# Designing a minibinder against a lipoyl domain-containing protein

The target was a lipoyl domain-containing protein from Pseudomonadota.

Target sequence: MSAVSLNVDAWKDIDPATEALVDKWLVAEGAAVRAGQVLANVVLVKSNMDVVAPASGRLERILVKPGETFGKGKPIAELKESA

Starting minibinder: NNKSSSSKWVEISVRLDKNGLTISMNMNVPKSKAEEIHRKIEKFIKQFFADVITKEEFLELAKKARRLLRIFLEARGVEARSMEFEYSDELLNQ

Modelled complex:
Amino acid sequence: MSAVSLNVDAWKDIDPATEALVDKWLVAEGAAVRAGQVLANVVLVKSNMDVVAPASGRLERILVKPGETFGKGKPIAELKESA
Amino acid sequence: NNKSSSSKWVEISVRLDKNGLTISMNMNVPKSKAEEIHRKIEKFIKQFFADVITKEEFLELAKKARRLLRIFLEARGVEARSMEFEYSDELLNQ
Repeated sequence: MSAVSLNVDAWKDIDPATEALVDKWLVAEGAAVRAGQVLANVVLVKSNMDVVAPASGRLERILVKPGETFGKGKPIAELKESA
Repeated sequence: NNKSSSSKWVEISVRLDKNGLTISMNMNVPKSKAEEIHRKIEKFIKQFFADVITKEEFLELAKKARRLLRIFLEARGVEARSMEFEYSDELLNQ
């Protein structure tokens, strides 16, 4: 299982305790995904950002749902990588 | 079978003028959640509208804020009963 997270560089020059908000998920749990595919849109302060798949595989579980917030470095989903 | 939801709701008013940003809220939510909801919405709005100068920027951010705050509130079972965003015309003369 690989963690899906927003790149921590997004918090460069931002209070590291600031939380991002999940706007929407573009794929459902169990969906096949490819490396680099946009999986979710999130908002950190004023910035709209995309969270992408770190590898090809299956989006196994969504940990942070739309309308929920998450902190720097926290996974928002779990990915099962394809061989 | 009367699982009536007393309507949980929030009314939000945001004004930006030359005196700064003013945020007002009315809520009908359980007291145990009201402080958290108020704090998170207030912090979000203050950060989201920081350093806004032009009406165009304010209106674009207001569209985004309405959508995001609705999503935030819906996740908590709360209706956004109204969200008002007002910009003072005095800032348009630049």

Every structure and every verdict on binding below came from computational prediction, and none from measurement.

## The contacts with target Asp23 and Lys46

The first design, Ala50→Arg/Arg67→His, was predicted to bind about as well as the starting binder, which remained the current lead. Binder loop residue 50 kept its hydrogen bond to target Lys46, as might be expected of a bond made through the backbone. On the binder's second helix, His67 replaced a salt bridge to target Asp23 with a hydrogen bond, while binder Ile71 took over from Leu68 against target Leu21.

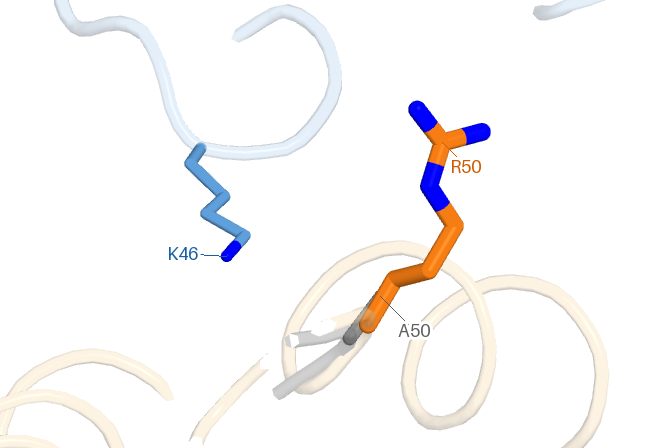
Ala50→Arg beside target Lys46, with the old side chain in gray, the new one in orange and the target in blue. Throughout, dashed lines are the polar contacts of just the one model drawn; the discussion ignores those that don't recur across predictions.

Arg67→Phe gave a poorer predicted binder. Arginine had paired with the carboxylate of target Asp23, and with phenylalanine the binder could not be placed reliably. Unlike histidine, phenylalanine offers no polar group, which suggested that Asp23 needed a hydrogen-bonding partner.

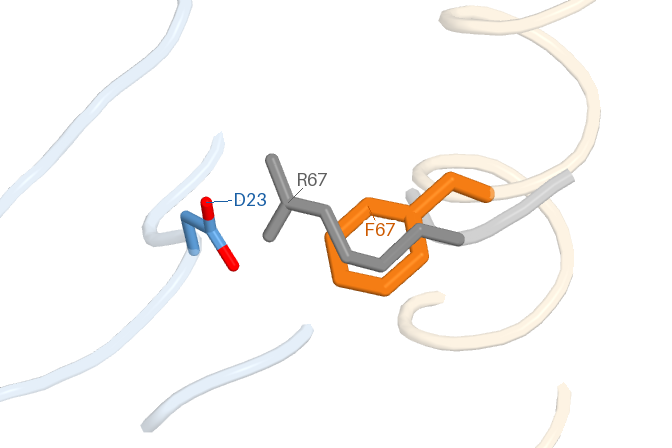
Arg67→Phe beside target Asp23.

With Phe49→Asp/Ala50→Lys, the modelled interface deteriorated and its geometry became uncertain. Phe49, on the binder's first helix, had only grazed target Lys46, to which Ala50 made its backbone bond. Since position 50 had accepted arginine, replacing the aromatic ring with a charge was the likelier cause, though neither swap was tested alone.

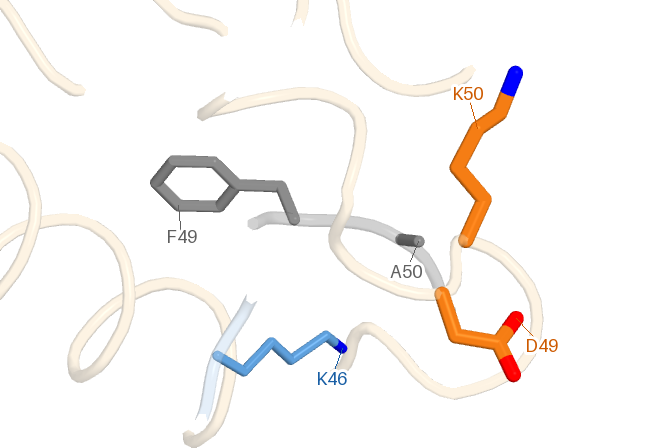
Phe49→Asp/Ala50→Lys laid onto the earlier design's pose, with target Lys46.

Leu68→Lys/Arg76→Lys, both on the second helix, was predicted to bind more weakly and had no dependable placement. Binder Leu68 had rested against target Leu21, Asp23 and Val43, and binder Arg76 had hydrogen-bonded to the backbone of target Gly67. A charge on that largely nonpolar patch may have been costly, as may the loss of arginine's guanidinium group.

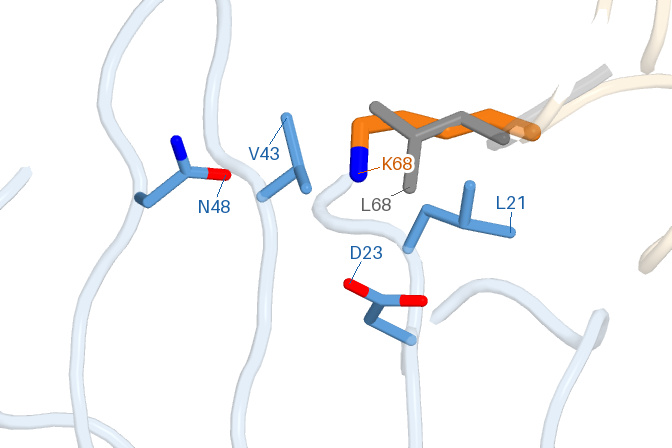
Leu68→Lys among target Leu21, Asp23, Val43 and Asn48.

## The second helix opposite target Val43

Lys64→Thr/Leu68→Val made a poorer predicted binder, again of uncertain orientation. Binder Lys64 had merely brushed target Asn48, whereas Leu68 lay firmly against the target. Valine may have been too short to replace it, and both new residues are β-branched, a shape that helices tend to disfavor.

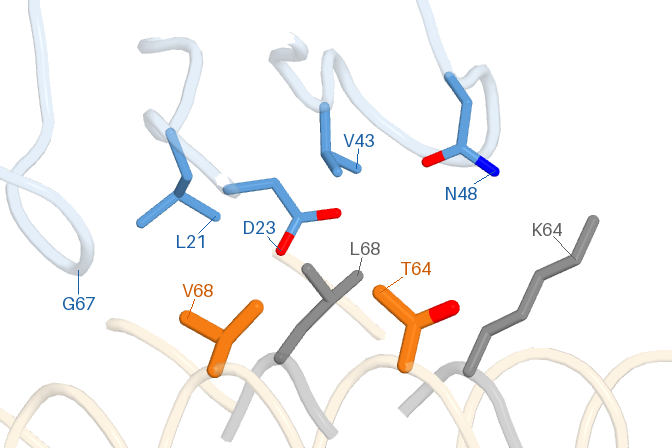
Lys64→Thr/Leu68→Val with target Leu21, Asp23, Val43, Asn48 and Gly67.

Leu61→Asp/Lys64→Met was predicted to bind more tightly and became the current lead. Binder Leu61 had made no lasting contact, but Asp61 lay against target Lys46 and formed a salt bridge with it. Binder Met64 settled onto target Val43 and Lys46, whose long hydrocarbon stem suits a nonpolar neighbor. Together these gains apparently outweighed the loss of the Ala50 backbone bond and of Leu68's contact with target Asp23.

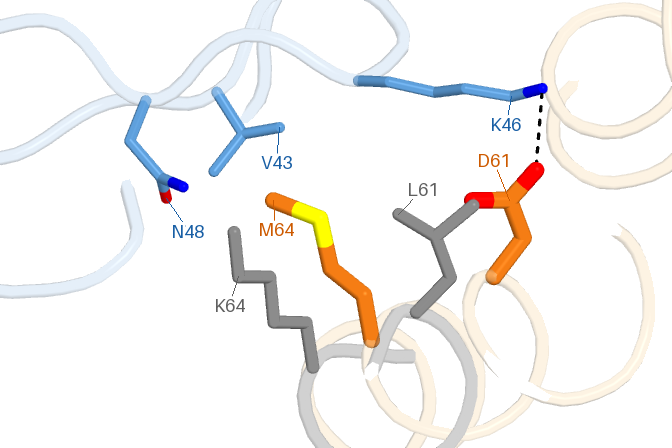
Leu61→Asp/Lys64→Met with target Val43, Lys46 and Asn48.

The modelled interface deteriorated with Gln47→Arg/Leu68→Met. On the binder's first helix, Gln47 had skimmed target Thr18 and Val45, and arginine skimmed only Val45. Binder Met68 reached target Leu21 while keeping leucine's contact with Val43, so the contacts did not explain the decline.

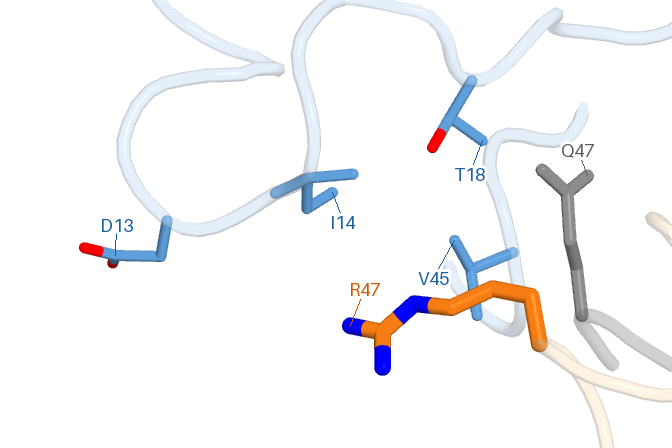
Gln47→Arg near target Asp13, Ile14, Thr18 and Val45.

Met64→Asn/Arg76→Asn was predicted to bind more weakly. Neither asparagine held a stable contact, so position 64 lost its packing against target Val43 and Lys46, and position 76 its bond to the target's Gly67 backbone. Asparagine was probably too short for either role.

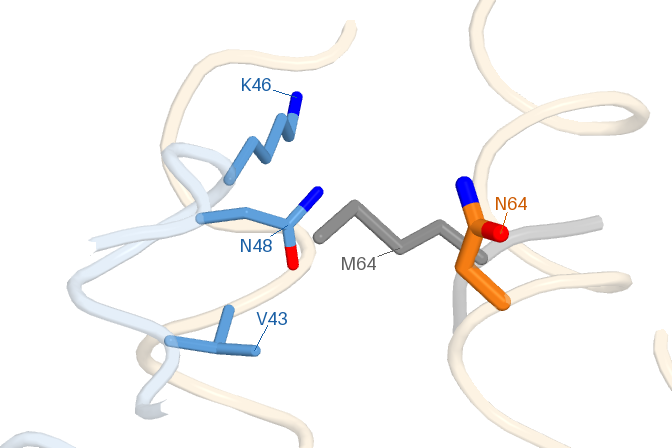
Met64→Asn with target Val43, Lys46 and Asn48.

## The periphery and target Thr18 and Glu19

The single swap Arg70→Asn produced a better predicted binder and was carried forward. Neither residue at this second-helix position made steady contact with the target. A hydrogen bond appeared elsewhere, between binder Gln47 and target Thr18, so the effect was presumably indirect, by a route the contacts did not reveal.

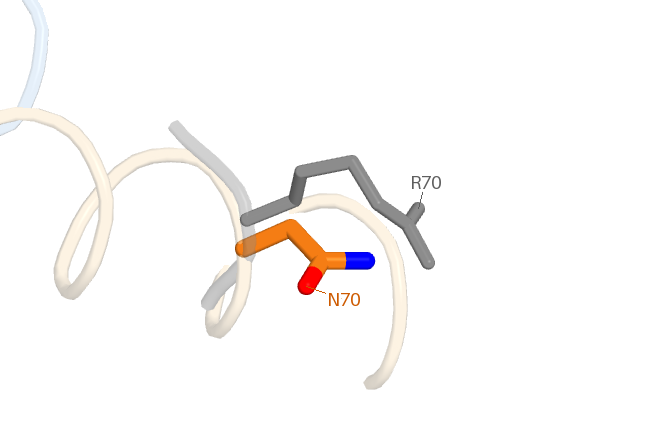
Arg70→Asn, with no target residue near enough to be drawn.

With Gln47→Met/Ala75→Gly, the modelled interface deteriorated sharply. Binder Met47 lay against target Thr18 and Val45 but lacked glutamine's hydrogen bond. On the second helix, Gly75 gave up alanine's packing against target Gly67 and only grazed Pro66. Binder Lys40 also lost its bonds to target Glu19 and Thr69, and binder Phe72 left target Leu21. Such scattered losses suggested a shift of the binder, which either swap could have caused.

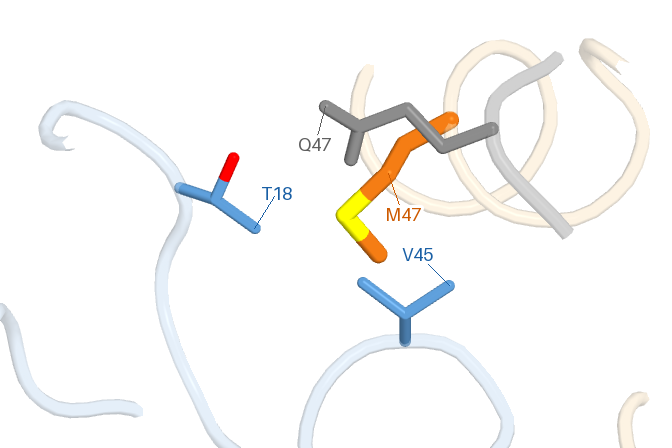
Gln47→Met beside target Thr18 and Val45.

Lys40→Asn, on the first helix, was predicted to bind more weakly. Lysine had formed a salt bridge with target Glu19 and a hydrogen bond with target Thr69, while the shorter, neutral asparagine scarcely reached either. Made alone, this swap gave good reason to think those polar contacts mattered.

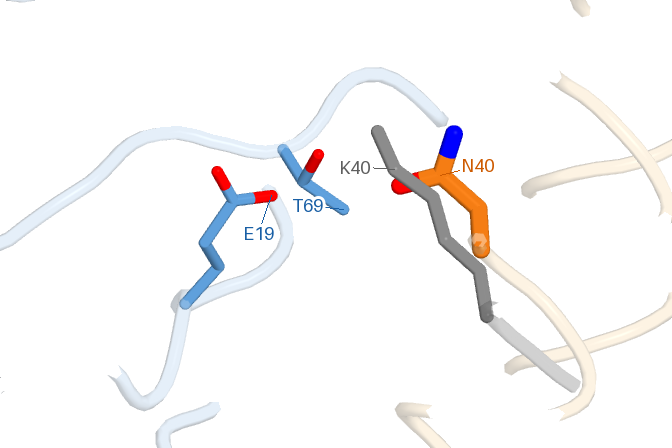
Lys40→Asn beside target Glu19 and Thr69.

## The surface around target Leu21 and Gly67

The modelled interface improved with Gln47→Asn/Ile71→Leu, and this design became the current lead. Binder Asn47 lost the hydrogen bond to target Thr18, keeping only a light touch there and at Val45. Where binder Ile71 had met target Leu21, Leu71 lay against Asp23 and Gly67, and binder Leu68 also lost contact with target Leu21. Leucine's shape and greater helix preference may have helped, but the swaps were not separated. The Thr18 bond evidently was dispensable.

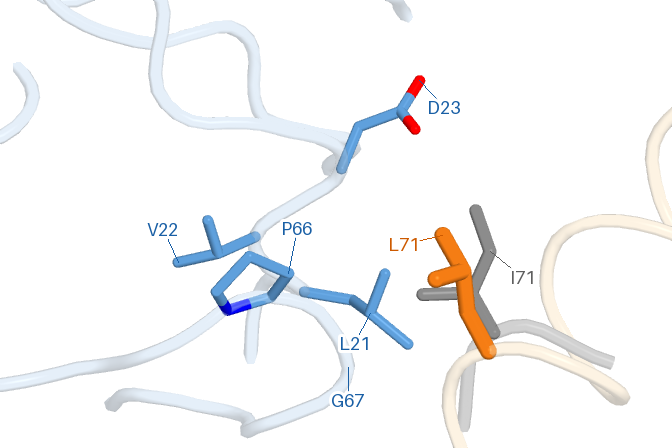
Ile71→Leu with target Leu21, Val22, Asp23, Pro66 and Gly67.

Arg67→Ile/Phe72→Thr was a far poorer predicted binder, with no trustworthy docking arrangement. It removed both the charge that paired with target Asp23 and the ring that covered target Leu21. The result echoed Arg67→Phe, the earlier nonpolar swap at that position, though Thr72 may have contributed.

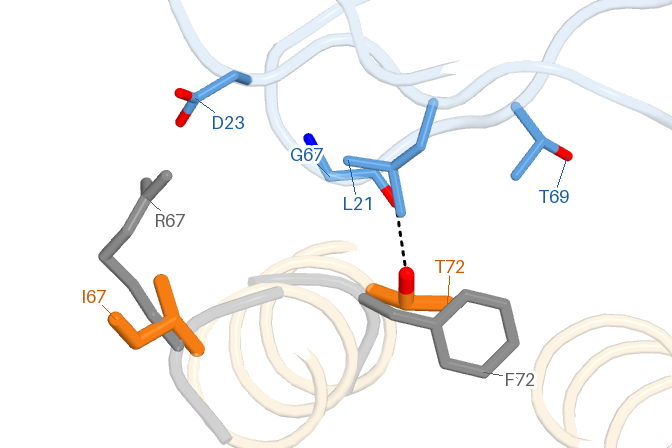
Arg67→Ile/Phe72→Thr with target Leu21, Asp23, Gly67 and Thr69.

Leu21→Ile/Phe72→His left predicted binding essentially unchanged, and the current lead stayed. The binder's own residue 21, on its second strand, had no steady target contact before or after. Binder His72 traded packing against target Leu21 for a hydrogen bond to the Gly67 backbone, while binder Arg76 lost its bond to that backbone. The new interaction plausibly offset the losses.

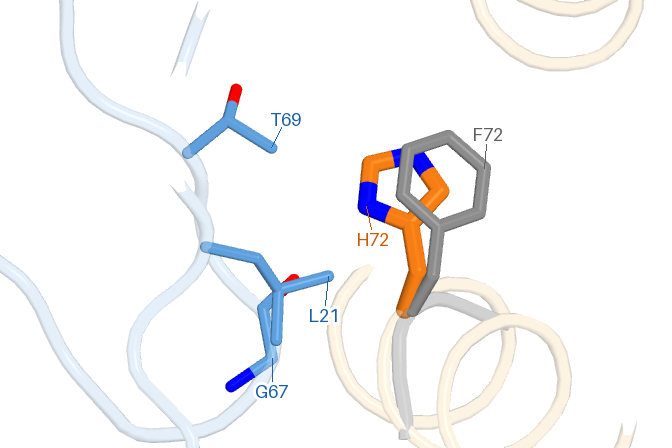
Phe72→His with target Leu21, Gly67 and Thr69.

Leu71→Glu/Ala75→Asn was predicted to bind much more weakly, and the binder's position was left in doubt. Both original side chains had rested on target Gly67, which has no side chain and lets a helix approach closely. Polar replacements probably suited this snug contact badly, and Glu71 may also have been repelled by target Asp23.

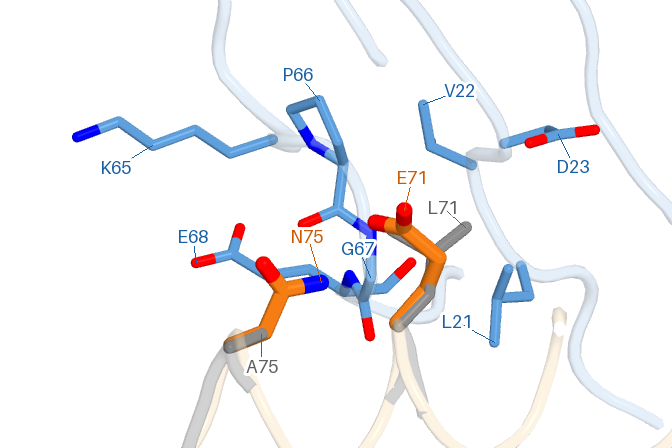
Leu71→Glu/Ala75→Asn laid onto the earlier design's pose, with target residues including Leu21, Asp23, Pro66 and Gly67.

Lys40→Arg/Ala75→Ile yielded a much poorer predicted binder that could not be docked with confidence. Arginine kept the charge that had paired with target Glu19, although in a different shape, while isoleucine added bulk where alanine had fitted against target Gly67. Crowding at binder position 75 seemed the likelier cause, but no design isolated it.

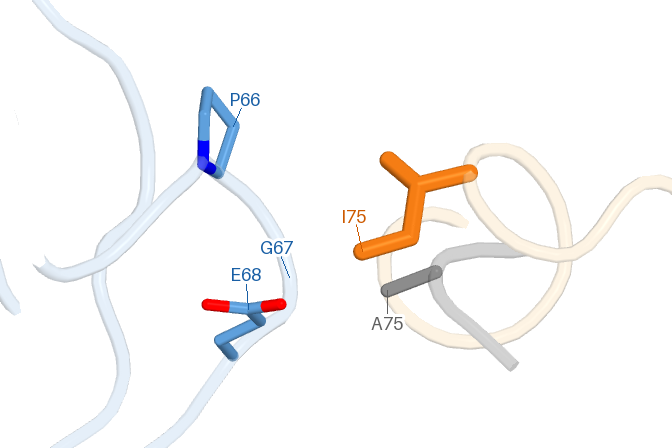
Ala75→Ile beside target Pro66, Gly67 and Glu68.

## The interface as a whole

The best design carried Gln47→Asn/Leu61→Asp/Lys64→Met/Arg70→Asn/Ile71→Leu. It was predicted to bind far more tightly than the starting binder, and its interface was modelled with confidence.

Final sequence: NNKSSSSKWVEISVRLDKNGLTISMNMNVPKSKAEEIHRKIEKFIKNFFADVITKEEFLEDAKMARRLLNLFLEARGVEARSMEFEYSDELLNQ

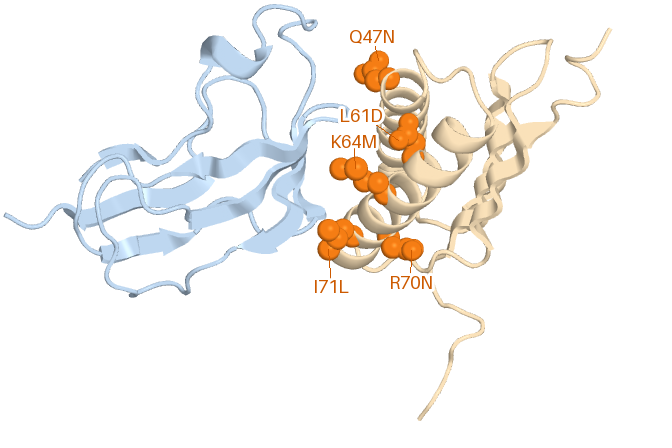
The whole final complex, with the target in pale blue, the binder in pale orange and the side chains that differ from the start as orange spheres.

The predictions favored a binder with a nonpolar face on its second helix: Met64 and Leu68 against target Val43, Leu71 against Asp23 and Gly67, Phe72 against Leu21, and a small Ala75 against Gly67. Histidine was also tolerated at 72. From the first helix, binder Phe48, which was never varied, covered target Val45 and Lys46 and made a backbone hydrogen bond to the latter.

Around that face, the predictions favored complementary polar groups with enough reach: binder Lys40 for target Glu19 and Thr69, Asp61 for target Lys46, arginine or histidine at 67 for target Asp23, and Arg76 for the target's Gly67 backbone. Away from the contacts, they preferred asparagine to arginine at binder position 70.

They disfavored nonpolar residues at binder position 67 and a short, neutral one at 40. On the less certain evidence of paired swaps, they also disfavored short polar residues at 64, acidic ones at 49 or 71, and every replacement tried for Leu68, Ala75 or Arg76.